Client: The target is an alpha/beta fold hydrolase from Herbidospora.

Target sequence: MLAGVVPAHAAEAAPGRVCPVKPTVVLVHGAWADTSSWAGEVAALQRSGHTARAVGNPLRDLTSDAQTVRDFLDTVRGPVVLVGHSYGGSVITNAATGDPDVKALVYVDAAAPAAGENTMQLSGAGSALGGQPETLYDQAAAPGTTAKDLYLKKDVFQNSFAQDLPKTRSAGLWATQRAASTAAFMTPSKEPAWKTVPSWYFIASGDKIIVPESQRAMAKRAKSKVTEFDGGSHLALISHPEAVTRVIEDAICSLR

Starting minibinder: GDSVIKDDDDFTATVRYDEDEKRAILKVKQKGNKDKKIKPPNLFYFVEDDKDDPDYFYVFANLSVTIYEGDDIDFKGASVTIRVKRKK

In silico complex, binder last:
């Protein structure tokens, strides 16, 4: 035996968090994004032995987007922790109502609407989205609807959506964004799941899209457990996935 | 302003489209309850050509107003659609 030699696999960091229940974590992306938004959280959750699945959000209208997530949840057995970013917060708020398997909600730089509210009205005073549409979006027609597909313009994406990421990284994210329909933002929410499901709320103080003051108000109304992150951007789930994952793990470990 | 988008106990809001400036113009007049603080409003809007009549287009406008009363917050919203005849 050699004194002072530690085998490469014997010196692990502190043991991972042990939680009494093993839910499926279901992750819902927001507007101008896709399932790859969650890559950092998925990797971290999987390293800790959790099941995590990012579901594609169609970004068409709140009613059908929530139904898409609800239909996905019907394929998942056992308890669920349901996570929403940005507009995805409105989706989970509507998808989880009446589903007894959804045990926790996690809002990440997100909207958490009450009945009758649409996502756009929750962005708050001074939101970057309050400017002239011609300076914010490229608009495309969409088949079978009068609603428009919105793409964020590059400068808005880099300076207000993802400003805490390097410019080469945010340019790539801008170039691969998914369109969001005007109908997605304008559909009123229905009875909110957060009235009956406990929730956690991650708020990046650098969020210029859904301003932190509006998120604090929504979190207070929903009685969420709040974690405020100093700095970041609306894409803190991408720039700071470890901080977001810790909030998700708090929700996982709250289940009994 | 030309179209009333919201008229409730706390404020009146009107919207018109200014074709010379090519933008929607929002006016908000607070009613006189000093216990409530109205944050600067946002107007979100989109323009769509009228597929059936090229002399017209639509403005779909959505109002966002946040009102504070102590610790309470009210997220007010309203929508209006304006059909605008193009100047020739």
């Amino acid at each position: 035996m050699l004194a002072g030699v530690v085998p490469a696999h014997a010196a692990e960091a502190a043991p991972g968090r042990v939680c009494p229940v093993k839910p499926t974590v279901v992750l819902v992306h927001g507007a101008w994004a896709d399932t790859s938004s969650w890559a950092g959280e998925v990797a971290a959750l999987q390293r800790s032995g959790h099941t995590a699945r990012a579901v594609g959000n169609p970004l068409r209208d709140l009613t059908s987007d929530a139904q898409t997530v609800r239909d996905f949840l019907d394929t998942v057995r056992g308890p669920v922790v349901l996570v929403g970013h940005s507009y995805g917060g409105s989706v989970i708020t509507n998808a989880a109502t009446g589903d007894p398997d959804v045990k926790a909600l996690v809002y990440v730089d997100a909207a958490a609407p009450a009945a009758g509210e649409n996502t756009m009205q929750l962005s708050g005073a001074g939101s970057a989205l309050g400017g002239q549409p011609e300076t914010l979006y490229d608009q495309a027609a969409a088949p079978g609807t009068t609603a428009k597909d919105l793409y964020l313009k590059k400068d808005v994406f880099q300076n207000s959506f993802a400003q805490d990421l390097p410019k080469t990284r945010s340019a790539g994210l801008w170039a691969t964004q998914r369109a969001a329909s005007t109908a997605a933002f304008m559909t009123p929410s229905k009875e909110p799941a957060w009235k009956t499901v406990p929730s956690w709320y991650f708020i990046a103080s650098g969020d210029k899209i859904i301003v932190p003051e509006s998120q604090r108000a929504m979190a207070k109304r929903a009685k969420s457990k709040v974690t405020e992150f100093d700095g970041g951007s609306h894409l803190a789930l991408i720039s700071h996935p470890e901080a977001v994952t810790r909030v998700i793990e708090d929700a996982i470990c709250s289940l009994r | 302003g030309d179209s009333v988008i919201k008229d409730d106990d706390d404020f009146t809001a009107t919207v018109r489209y200014d074709e010379d400036e090519k933008r929607a113009i929002l006016k908000v007049k607070q009613k006189g309850n000093k216990d409530k603080k109205i944050k600067p409003p946002n107007l979100f809007y989109f323009v769509e050509d009228d597929k059936d009549d090229p002399d017209y287009f639509y403005v779909f406008a959505n109002l966002s107003v946040t009102i504070y009363e102590g610790d309470d917050i009210d997220f007010k919203g309203a929508s209006v659609t304006i059909r605008v005849k193009r100047k020739k």

Consultant: Every structure and binding outcome here is a computational prediction rather than a measurement.

Client: What does P41→A/F44→M/F60→N do to the binder?

Consultant: Predicted affinity increases, and this becomes the template. The pose shifts, and M44 reaches a largely hydrophobic target patch of M120, Y137, L150, T182, F185 and M186, where F44 lay against M120, L129 and G130. On the same strand, A41 gains contact with the target's G124, while position 60 still has no steady partner. Flexible methionine may suit the patch, but no edit is isolated.

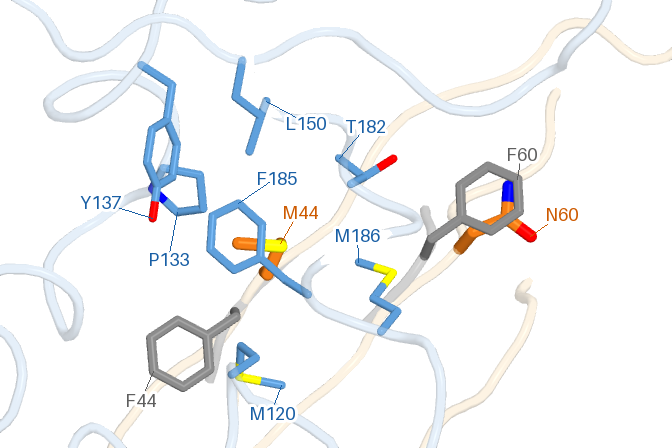
F44→M/F60→N near target M120, Y137, L150 and M186, with old side chains gray, new ones orange and target residues blue. These views use one predicted model apiece and draw its polar contacts as dashes; the description keeps to bonds found in a majority of the models.

Client: And G32→D/G77→S?

Consultant: It ranks better and is carried forward. G77 only grazed the target's Q121, whereas S77 has a hydroxyl that hydrogen-bonds to it. Loop residue D32 makes no steady contact. The pose moves again, giving the binder's K22 and L43 backbone hydrogen bonds to target Q132 and G131. The binder's F46 now occupies the hydrophobic patch, with M44 against M120, S123 and L129.

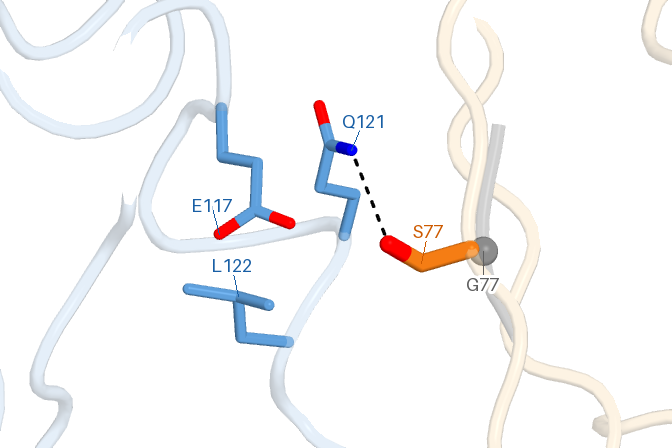
G77→S near target Q121, with the old binder laid onto the new pose.

Client: How does K22→L/F46→N/N62→M fare?

Consultant: Predicted affinity decreases, so the template stays. Small, polar N46 abandons the patch that phenylalanine covered and touches the target's K148 instead. As the pose shifts, M62 loses the hydrogen bond to target N118, and L22 the one to Q132. Any of these losses could contribute.

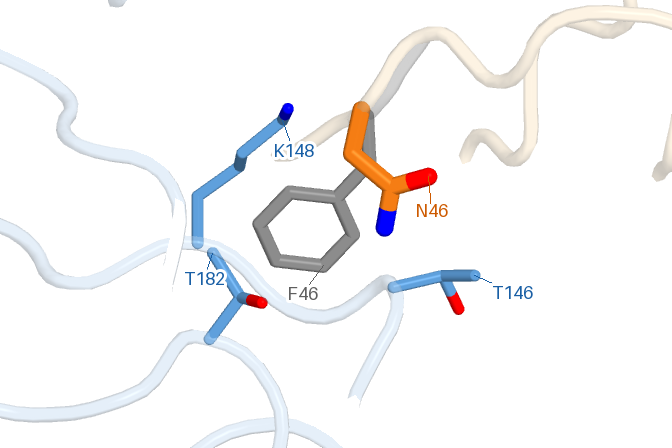
F46→N near target T146, K148 and T182, with the old binder laid onto the new pose.

Client: What about N62→R alone?

Consultant: That is predicted to diminish binding and is dropped. Arginine still touches the target's M120 and M186, but gives up N118 and Q121, and the pose shifts. Methionine lost the same partners, suggesting that asparagine's short amide fits better here than a long side chain.

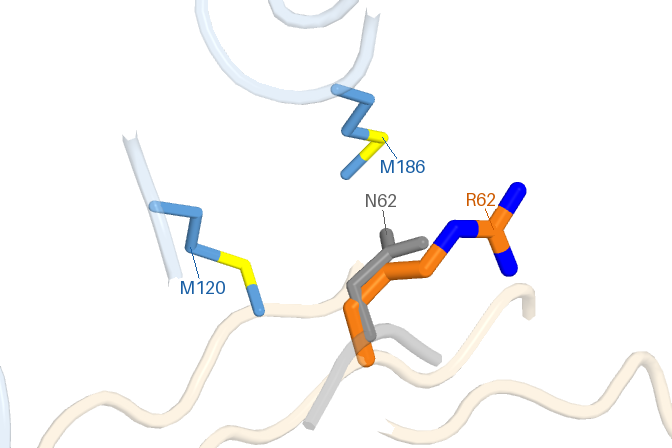
N62→R near target M120 and M186, with the old binder laid onto the new pose.

Client: What happens with K39→N/A41→Y/D49→S?

Consultant: It ranks far worse than the template. A41 sat against the target's A125, which bulky Y41 only brushes. Positions 39 and 49 lose marginal contacts, and the binder's S79 loses a hydrogen bond to target N118. Tyrosine may fit poorly by this loop, but these modest changes don't fully explain the drop.

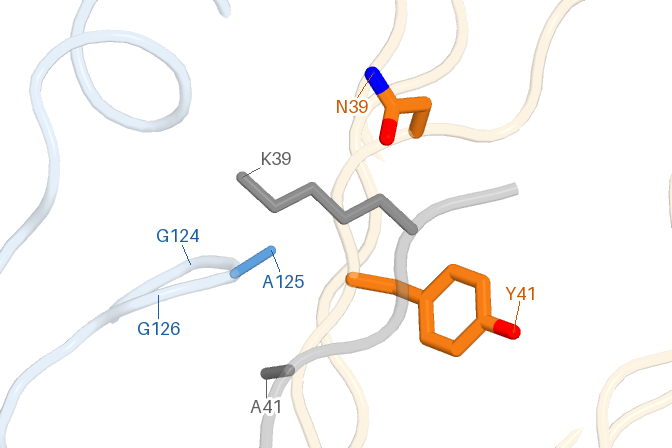
A41→Y and K39→N beside target G124, A125 and G126.

Client: And R23→L/N42→Y/M44→K?

Consultant: Predicted affinity decreases sharply, and the template stands. In it, R23 rests on the target's Q132, N42 on G130, and M44 on M120, S123 and L129. The variant cannot be placed reliably, so its contacts are unknown. A charged lysine between methionine and leucine is one plausible cost.

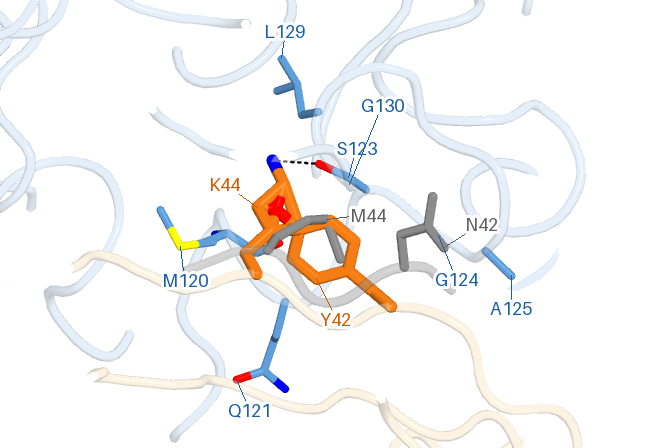
M44→K and N42→Y with target M120, S123, L129 and G130.

Client: What does S64→N do?

Consultant: It is predicted to diminish binding greatly and is discarded. Serine hydrogen-bonds to the target backbone at Q121 and G124. Asparagine keeps only the Q121 bond, and the binder's S79 again loses N118. So close to the target backbone, there may be little room for a larger side chain.

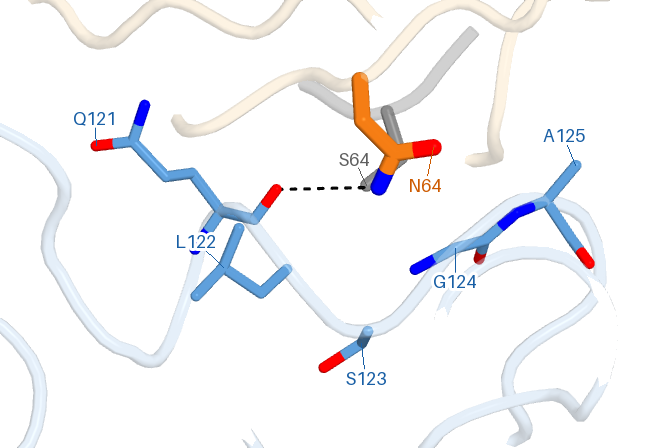
S64→N beside target Q121, S123 and G124.

Client: How about E48→L?

Consultant: This edit is predicted to boost binding, and it joins the template. Glutamate hydrogen-bonded to the target's T146 and the backbone of A147. Leucine instead packs against T182 and M186, next to the binder's F46. Covering more of the hydrophobic patch seems to be worth more than those polar bonds, for which water competes.

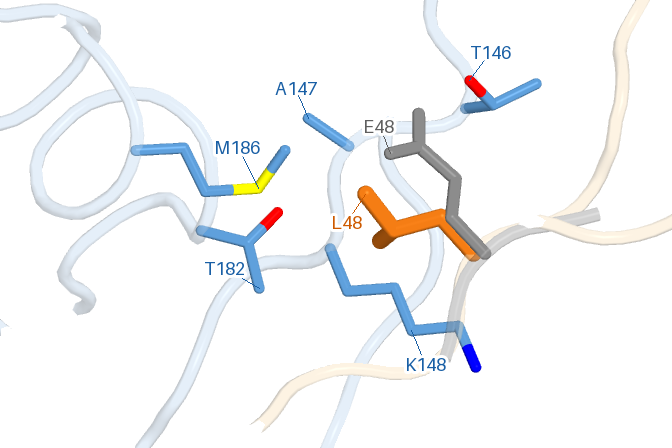
E48→L among target T146, A147, T182 and M186.

Client: And K51→L?

Consultant: Predicted affinity is essentially unchanged, so K51 stays. In this binder loop, lysine touches the target's T146, and leucine adds G144 and T145. That small-residue, polar stretch probably offers leucine little to bury.

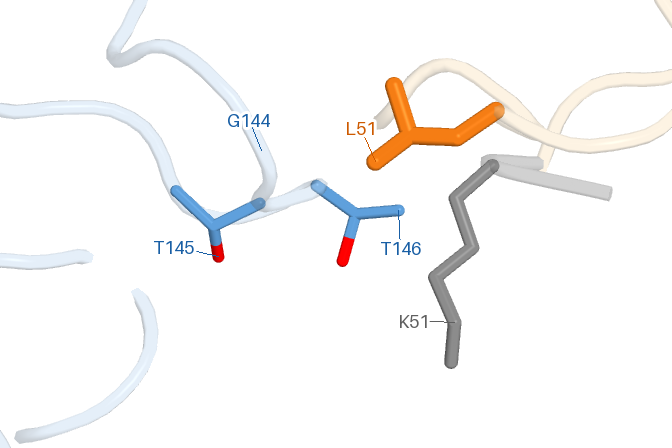
K51→L beside target G144, T145 and T146.

Client: What comes of N60→A/S77→A/S79→T?

Consultant: It ranks far worse and is set aside. A77 still touches the target's Q121 but cannot hydrogen-bond to it, and T79 trades the N118 bond for contact with Q121. A60 stays on M186, as N60 did. The backbone bond from binder L43 to target G131 also goes. The lost hydrogen bonds likely matter, and a new salt bridge from binder D49 to target K148 does not compensate.

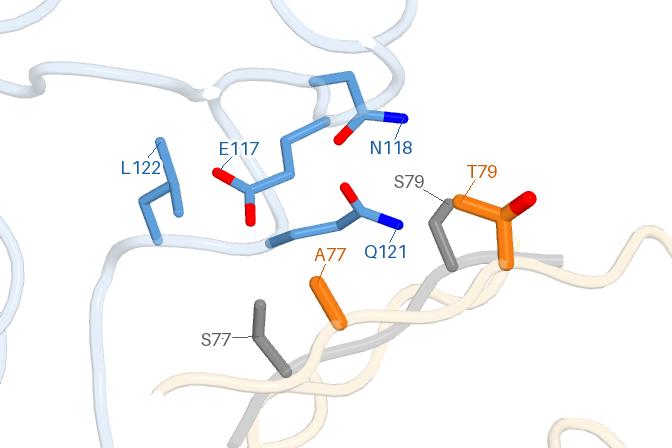
S77→A and S79→T near target N118 and Q121.

Client: And F46→W/D49→L/L63→Q?

Consultant: Predicted affinity decreases steeply, with no trustworthy pose, so the template holds. D49 and L63 only skimmed the target, while F46 covered the hydrophobic patch. Tryptophan may be too large there, though the other edits could also disturb the binder's strands.

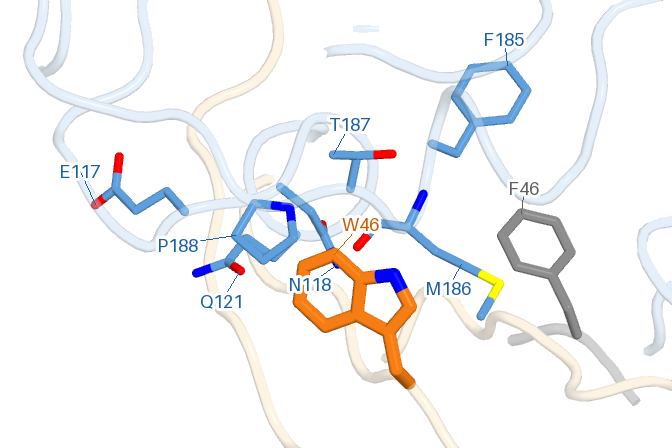
F46→W near target Q121, F185 and M186, with the variant laid onto the earlier design's pose.

Client: What about A41→P/N60→Y/S64→F?

Consultant: The set is predicted to diminish binding substantially and is not kept. Y60 gains a hydrogen bond to the target's N118 while binder S79 loses its own, and P41 loosens contact with A125. F64 gives up both of serine's bonds and reaches target L122 and S214, which binder F75 no longer touches. That fits crowding at position 64.

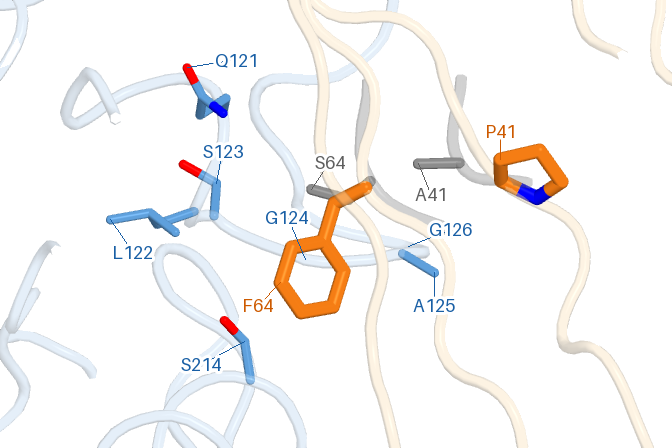
S64→F and A41→P near target L122, G124, A125 and S214.

Client: How does Y45→S/F75→V do?

Consultant: It ranks far worse, leaving the template as it is. Y45 lay across the target's Q132 and P133, whereas serine just grazes P133, and the nearby backbone bonds from binder K22 and L43 vanish. V75 keeps target A217 but loses L122 and S214. Both edits remove an aromatic ring, and this step cannot separate their effects.

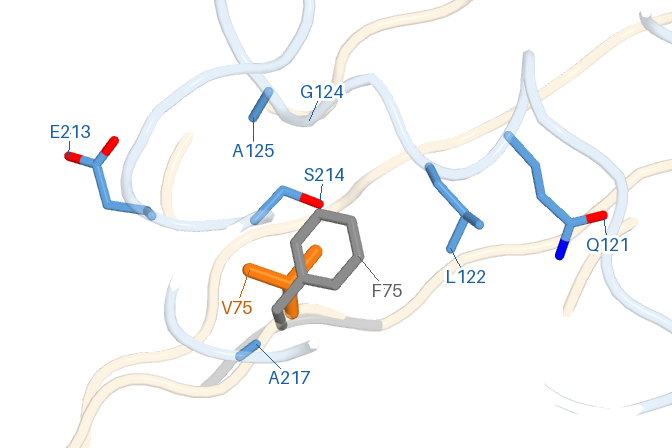
F75→V near target L122, S214 and A217.

Client: And P40→K/S64→A/F75→V?

Consultant: Predicted affinity increases, making this the template. K40 packs against the target's A125, which proline hardly reached. A64 gives up serine's hydrogen bonds but nestles against G124 and A125, and V75 touches E213 and A217. The binder's N42 gains a hydrogen bond to the A125 backbone, and its T66 one to E213. No edit takes sole credit, but small size seems to matter more than hydrogen bonding at 64. Since valine is tolerated here, Y45→S looks the likelier cause of the previous drop.

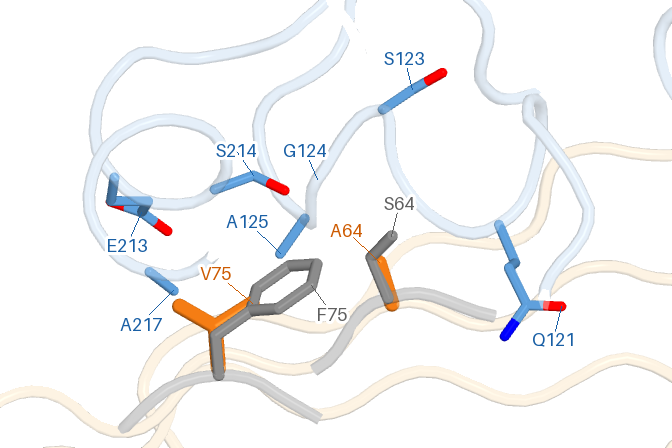
F75→V and S64→A near target G124, A125, E213 and A217.

Client: Which design is best overall?

Consultant: This last template, which ranks far better than the start and has a confidently predicted interface. It carries G32→D/P40→K/P41→A/F44→M/E48→L/F60→N/S64→A/F75→V/G77→S.

Final sequence: GDSVIKDDDDFTATVRYDEDEKRAILKVKQKDNKDKKIKKANLMYFVLDDKDDPDYFYVNANLAVTIYEGDDIDVKSASVTIRVKRKK

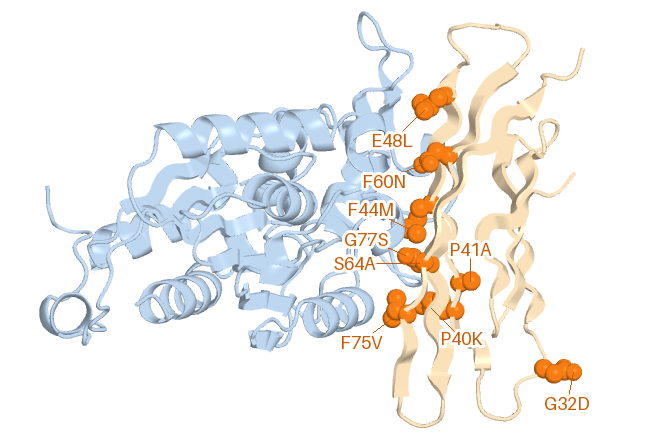
The whole final complex, with the target pale blue, the binder pale orange and side chains that differ from the start as orange spheres.

Client: So what does this target want from a binder?

Consultant: The predictions favor hydrophobic side chains along one binder strand: F46 on the patch around target M120, Y137, L150, F185 and M186, flanked by M44 and L48. They also favor short polar groups, with binder N62 and S79 bonding to target N118, and S77 to Q121. Binder Y45 covers target Q132 and P133, beside the backbone bonds from K22 and L43. At the target's G124–A125 loop, they favor a small residue at binder position 64, with N42 bonding to the loop's backbone.

The clearest things to avoid are arginine at 62 and anything bulkier than serine at 64. Combined edits also argue, less firmly, against charge at 44, shrinking Y45, replacing F46, or giving up the serines at 77 and 79.